# Mutating a nanobody against an HTH domain-containing protein

The target is an HTH domain-containing protein from an Oscillospiraceae bacterium.

Target sequence: MLQYLKKGRKNAVTRSELARLAGMSDRKMRKAIEDLRNEGYLICNLQDGRGYFIADDEQDLKAQMAINNARAMSILVQQKHIRRKLKEIKKEVPR

Starting nanobody, numbered sequentially rather than by an antibody scheme: DVQLQASGGGSVQAGGSLRLSCVASQNLGDDYRRGWYRQVPGSQRERVALIYYAIIIYAGSVEGRFTISRDNAKNSIYLQMNNLKPEDSAVYYCRAKKDREYWGQGTQVTVSS

Predicted structure:
């Protein structure tokens, strides 16, 4: 049995390759990675085309955190527009 | 309900090997997170090895020395522990989780210098 997910950025495996080796669909592989991340496994994907690896240094962790922060901020901007529209709707409701 | 039975612990000299087994009471698919944890009295239980589908993850302290494997036909996972060190001494527990979490009883591993 081969270990497909390894420590270090140089040992990263793409999601498609990991799914192929595991005999899993892409969606099932993403779910499996999410389950492990939610259990505290430090699985990085630095979006450099290399794929997934287990974090083993500070710089990779900081890079992953920055990616996560950027995604969270994008969602918060979307929420701001929704909140603004909801305020407009409440002001227009006659009494 | 799932029951897990761990076995294979014992006493060995440093540099020695042991093989742990964990048998489940029923067939568990690859969609169960299965693994080994260990605990020294007074400390938190720590992760040692995980197998989930084809994903295998080791604690850094055991990588290269320990090997987890799975035999679905025997409802079992194994931990081959090579080049054992005194700091590997602990009670070892196996775990299986899908929706619910199941733990085996511990098996003691003692490594003397």
């Amino acid at each position: 049995m081969l270990q497909y997910l390894k420590k270090g950025r140089k040992n990263a495996v793409t999601r498609s390759e990991l799914a192929r080796l595991a005999g899993m669909s892409d969606r099932k592989m993403r779910k499996a990675i999410e389950d492990l991340r939610n259990e505290g496994y430090l699985i990085c994907n630095l979006q450099d085309g290399r794929g997934y690896f287990i974090a083993d240094d500070e710089q990779d962790l900081k890079a992953q955190m920055a990616i996560n922060n950027a995604r969270a901020m994008s969602i918060l901007v979307q929420q701001k527009h929704i909140r603004r529209k909801l305020k407009e709707i409440k002001k227009e409701v006659p009494r | 309900d799932v029951q897990l039975q761990a076995s294979g612990g014992g006493s060995v000299q440093a540099g020695g090997s042991l093989r742990l087994s964990c048998v489940a009471s029923q067939n568990l698919g690859d969609d169960y997170r299965r693994g080994w944890y260990r605990q020294v009295p007074g400390s938190q239980r720590e992760r040692v090895a995980l197998i989930y589908y084809a994903i295998i993850i080791y604690a850094g302290s055991v990588e290269g020395r320990f090997t987890i494997s799975r035999d679905n036909a025997k409802n079992s996972i194994y931990l081959q522990m090579n080049n054992l060190k005194p700091e590997d001494s602990a009670v070892y527990y196996c775990r299986a989780k899908k929706d619910r979490e199941y733990w085996g009883q511990g098996t003691q591993v003692t490594v003397s210098s």

All structures and mutational effects here come from computation, not experiment.

## Design 1: Y58V and K97Y

Binder Y58, in CDR2, rests on target Q3, while K97, in CDR3, grazes target E39. The variant is predicted to bind about as well as the starting nanobody, which remains the reference. V58 only brushes target Y4, and Y97 hardly reaches E39. Binder I56 gains packing on Y4 and a backbone hydrogen bond to target L5, perhaps offsetting a lost salt bridge between binder R33 and target D35.

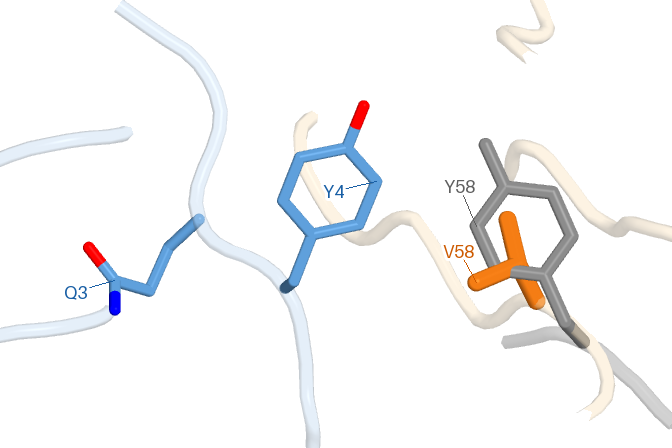
Y58V beside target Q3 and Y4, with the old side chain gray, the new one orange and target residues blue. Each close-up shows one of several predicted models, with close polar atoms joined by dashes; a bond that most other predictions lack is treated as absent in the text.

## Design 2: L50I and I51V

In CDR2, L50 lies against target L36 and Y41, while I51 has no persistent partner. With both mutations, the modelled binder holds the target more firmly and becomes the reference. I50 keeps only Y41, V51 reaches target L2, and binder Y58 leaves target Q3. Binder A54 and I56 gain backbone hydrogen bonds to Q3, suggesting that CDR2 now fits better along the target's N-terminal segment.

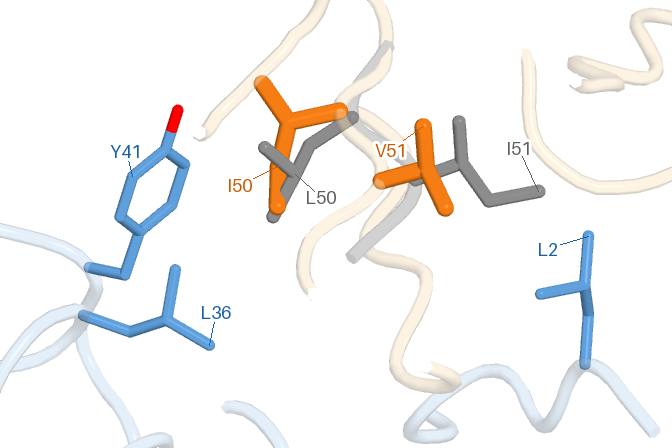
L50I and I51V with target L2, L36 and Y41.

## Design 3: V51I and R100N

Binder V51 touches target L2, and R100, in CDR3, makes no lasting contact. This pair impairs predicted binding. I51 still meets L2 and N100 stays unengaged, but binder I57 loses target I43, and binder K97 loses its salt bridge to target E39. Either mutation could be acting indirectly.

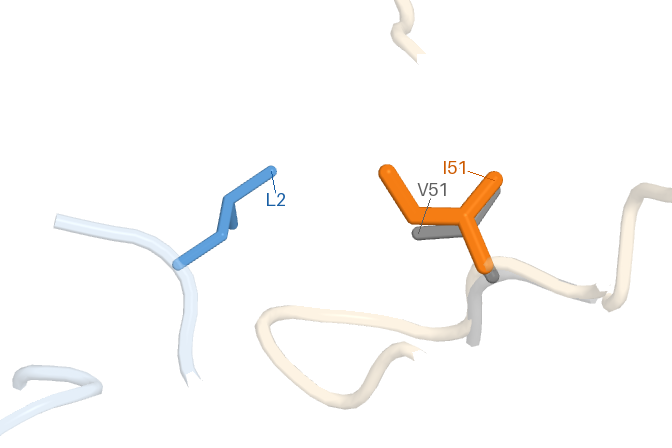
V51I beside target L2.

## Design 4: I57E and Y58R

Binder I57 sits among target L5, Y41, I43 and I54, with Y58 against target Y4. The computed complex appears far less stable than the reference, and no reliable pose emerges. Burying a glutamate in that hydrophobic patch is a plausible cause, though the arginine may contribute.

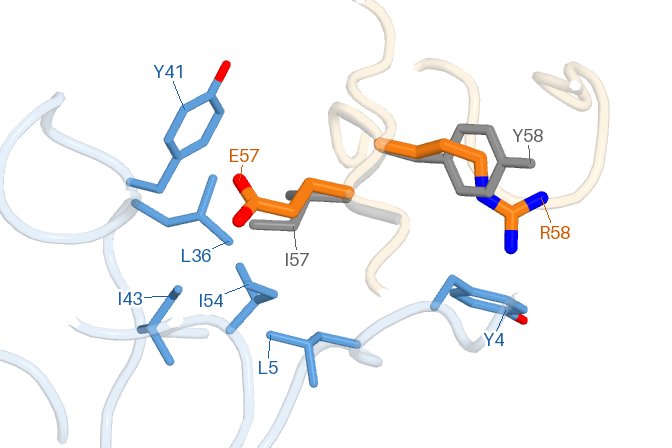
I57E and Y58R overlaid on the reference pose, near target Y4, L5, Y41, I43 and I54.

## Design 5: Y52M and Y53D

In CDR2, Y52 lies along target helix residues A32, D35 and L36, hydrogen bonding to D35, while Y53 covers target M24, K28 and A32. After these mutations, predicted affinity is much lower. The binder cannot be placed with confidence, probably because both rings that cover the helix are gone.

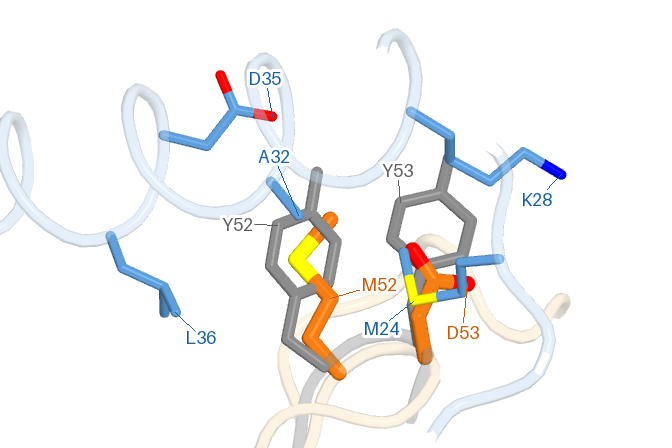
Y52M and Y53D overlaid on the reference pose, near target M24, K28, A32, D35 and L36.

## Design 6: Y53F and A54S

Next to Y53 and its helix contacts, binder A54 nestles against target L2, A22 and M24 and pairs with the Q3 backbone. The predicted binding outlook is strongly negative, with no dependable pose. Removing one hydroxyl and adding another in nonpolar surroundings might each be costly, but the effects cannot be separated.

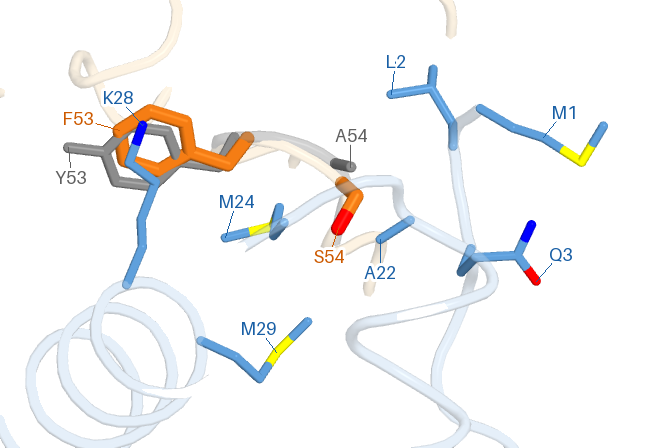
Y53F and A54S overlaid on the reference pose, near target L2, Q3, A22, M24 and K28.

## Design 7: Y53N and I55N

Binder Y53 leans on target M24, K28 and A32, and I55 reaches target L5, M29 and L36. This variant is expected to bind far worse, and its placement is uncertain. Small polar amides are presumably poor partners for these largely hydrocarbon surfaces.

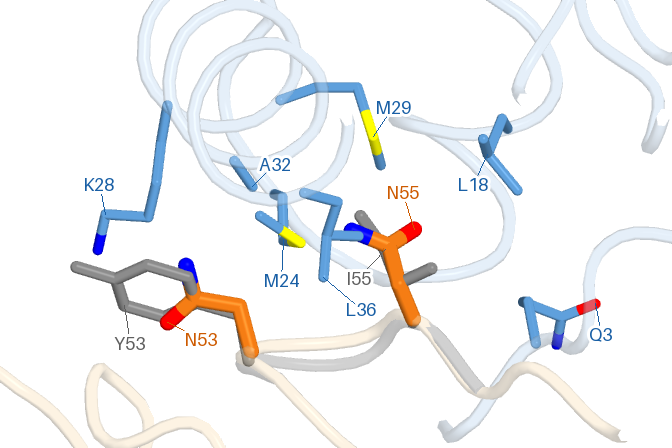
Y53N and I55N overlaid on the reference pose, near target M24, K28, M29, A32 and L36.

## Design 8: Y53Q and I55S

The same binder pair, facing the patches around target M24 and M29, now becomes glutamine and serine. The modelled binder holds the target much less firmly and finds no convincing orientation. Lost hydrophobic packing is again the likely explanation.

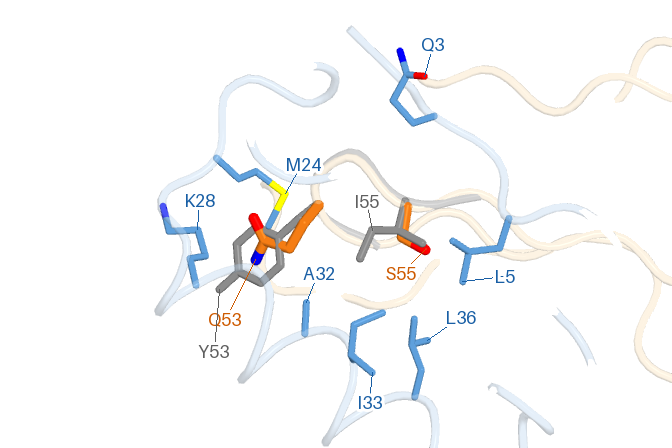
Y53Q and I55S overlaid on the reference pose, near target L5, M24, K28, A32 and L36.

## Design 9: R33N and I56F

R33, in CDR1, forms salt bridges with target D35 and E39. Binder I56 touches target L2 and Y4 and pairs with the backbone of Q3 and L5. Carrying both mutations, the binder is greatly impaired in predicted binding.

N33 offers just a hydrogen bond to E39. F56 lies on Q3 and Y4, keeping the L5 backbone bond but losing the one to Q3. Binder V51 also leaves L2, and framework R47 loses its bonds to the backbone of target E39 and G40. Lost charge and added bulk may together unsettle the interface.

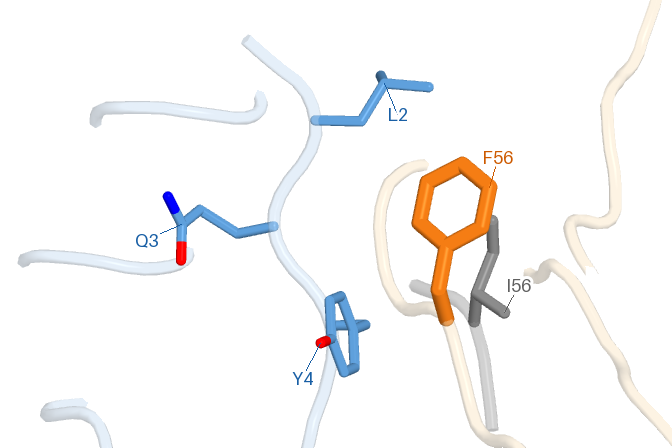
I56F with target L2, Q3 and Y4.

## Design 10: I56V and R95P

Binder I56 runs alongside target L2 to L5, and R95, in CDR3, forms a salt bridge with target E39. After these mutations, predicted affinity is higher, and this design becomes the reference. V56 preserves the packing and backbone bonds, whereas P95 makes no regular contact. Binder R33 loses its bridge to target D35 and its packing on E39. These contacts do not explain the gain.

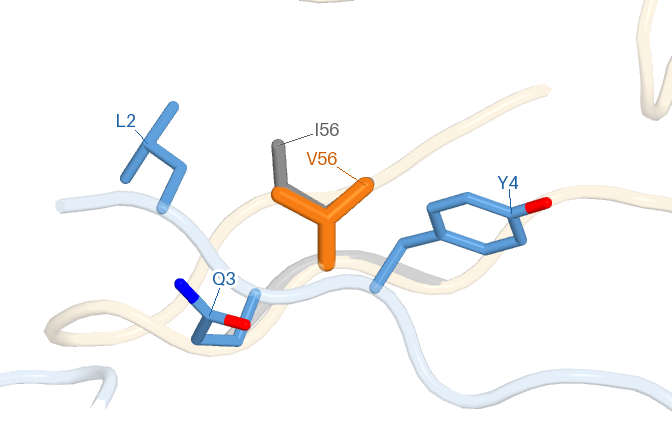
I56V with target L2, Q3 and Y4.

## Design 11: Y53Q and Y58W

In the new reference, binder Y53 still covers target M24, K28 and A32, and Y58 meets target Y4. The computed outlook for binding is strongly unfavorable, and the pose is unresolved. Losing the ring at 53 would fit design 8, although the bulky tryptophan could also interfere.

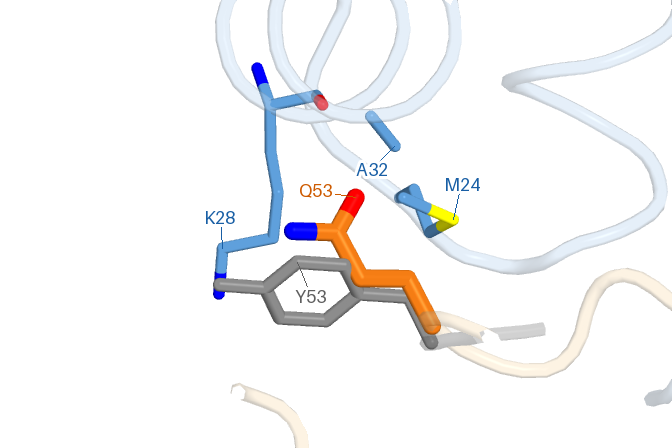
Y53Q overlaid on the reference pose, near target M24, K28 and A32.

## Design 12: R33W and I50F

Binder R33 pairs with target E39, and I50 rests against target Y41. The variant is predicted to bind far worse, with no trustworthy pose. Tryptophan cannot replace the ion pair, and two large rings may crowd this region.

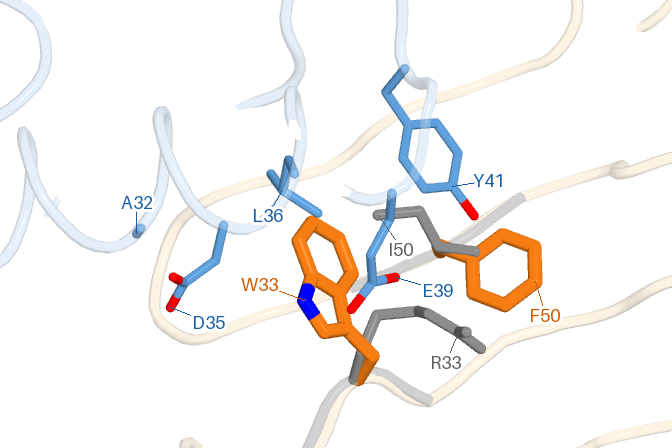
R33W and I50F overlaid on the reference pose, near target D35, L36, E39 and Y41.

## Design 13: Y53I and V56T

Binder Y53 spans target M24, K28 and A32, while V56 touches target L2 and Y4. With these mutations, the modelled grip is much weaker and the geometry uncertain. Isoleucine may lack the ring's reach, and threonine adds polarity where valine packs.

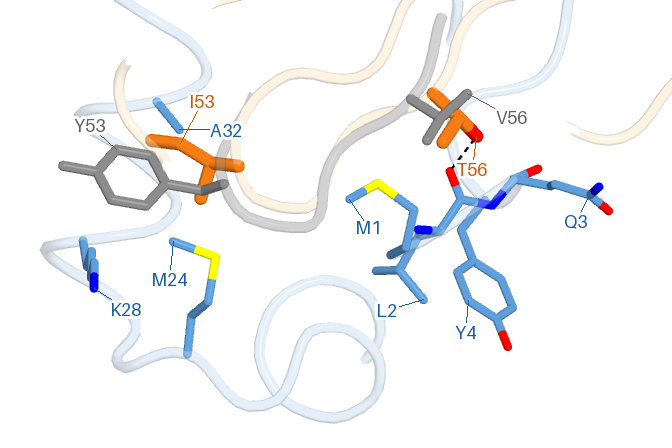
Y53I and V56T with target L2, Y4, M24, K28 and A32.

## Design 14: Y53F and I55V

Binder Y53 lies on the helix, and I55 is surrounded by target L5, M29, A32, I33 and L36. The computed complex appears far less stable than the reference and has no well-defined arrangement. Only a hydroxyl and a methylene are removed, suggesting that one or both positions need a precise fit.

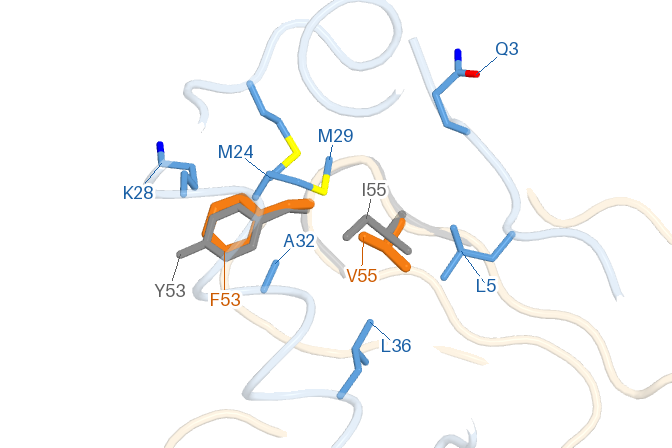
Y53F and I55V overlaid on the reference pose, near target L5, M24, K28, M29, A32 and L36.

## Design 15: V51I and Y53F

Binder V51 contacts target L2, and Y53 contacts target M24, K28 and A32. After both mutations, predicted affinity is much lower. The new residues keep those partners, and only the contact between binder A54 and target M24 disappears, which hardly explains so large a drop. Each mutation has appeared in other weakened designs, but never alone.

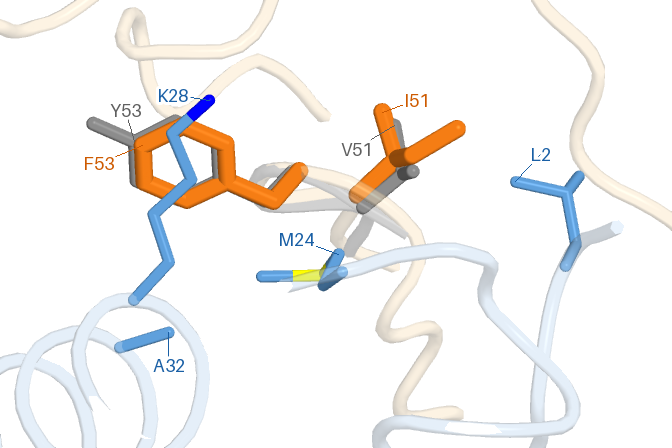
V51I and Y53F with target L2, M24, K28 and A32.

## Design 16: Y52M and I55M

Binder Y52 lies on the helix and bonds to target D35, while I55 fills the patch around target M29, I33 and L36. The predicted outlook is strongly negative, with no credible pose. Flexible methionines probably reproduce neither shape, and they cannot supply the tyrosine's hydroxyl.

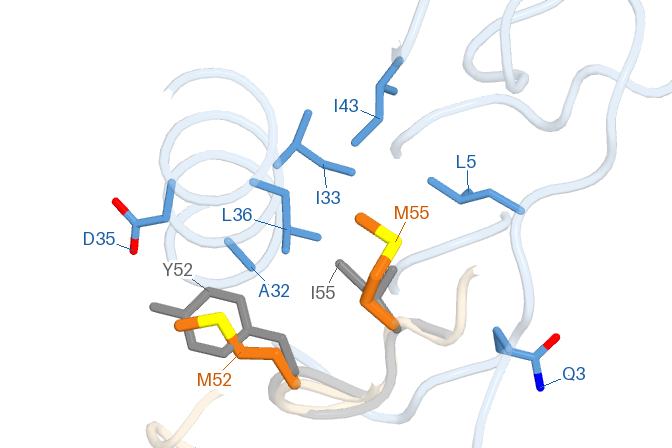
Y52M and I55M overlaid on the reference pose, near target L5, A32, I33, D35 and L36.

## The nanobody with L50I, I51V, I56V and R95P

Design 10, which carries forward the mutations of design 2, is the best overall. It is predicted to bind far better than the start, with moderate confidence in the modelled interface.

Final sequence: DVQLQASGGGSVQAGGSLRLSCVASQNLGDDYRRGWYRQVPGSQRERVAIVYYAIVIYAGSVEGRFTISRDNAKNSIYLQMNNLKPEDSAVYYCPAKKDREYWGQGTQVTVSS

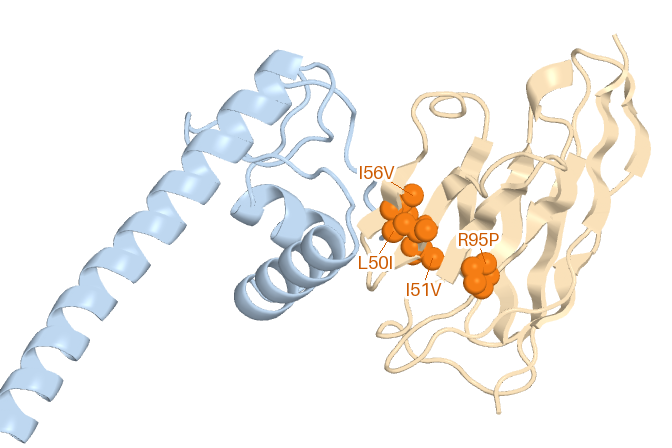
The final complex, with the target pale blue, the binder pale orange and side chains that differ from the start as orange spheres.

The predictions favor a largely hydrophobic CDR2. Binder Y52 and Y53 cover the target helix, I55 and I57 fill nonpolar patches, and A54 and V56 pair with the target's N-terminal backbone. Compact branched side chains suit binder positions 50, 51 and 56. Around this core, binder R33, R47 and K97 engage target E39, while the salt bridge from binder R95 appears dispensable.

The predictions disfavor polar or charged replacements at binder positions 54 to 57, aromatic bulk at 50 or 56, and loss of R33. Hydrophobicity alone seems insufficient, since every design altering Y52, Y53 or I55 fares far worse, even with conservative substitutions. Because all mutations come in pairs, these preferences for individual positions remain inferences.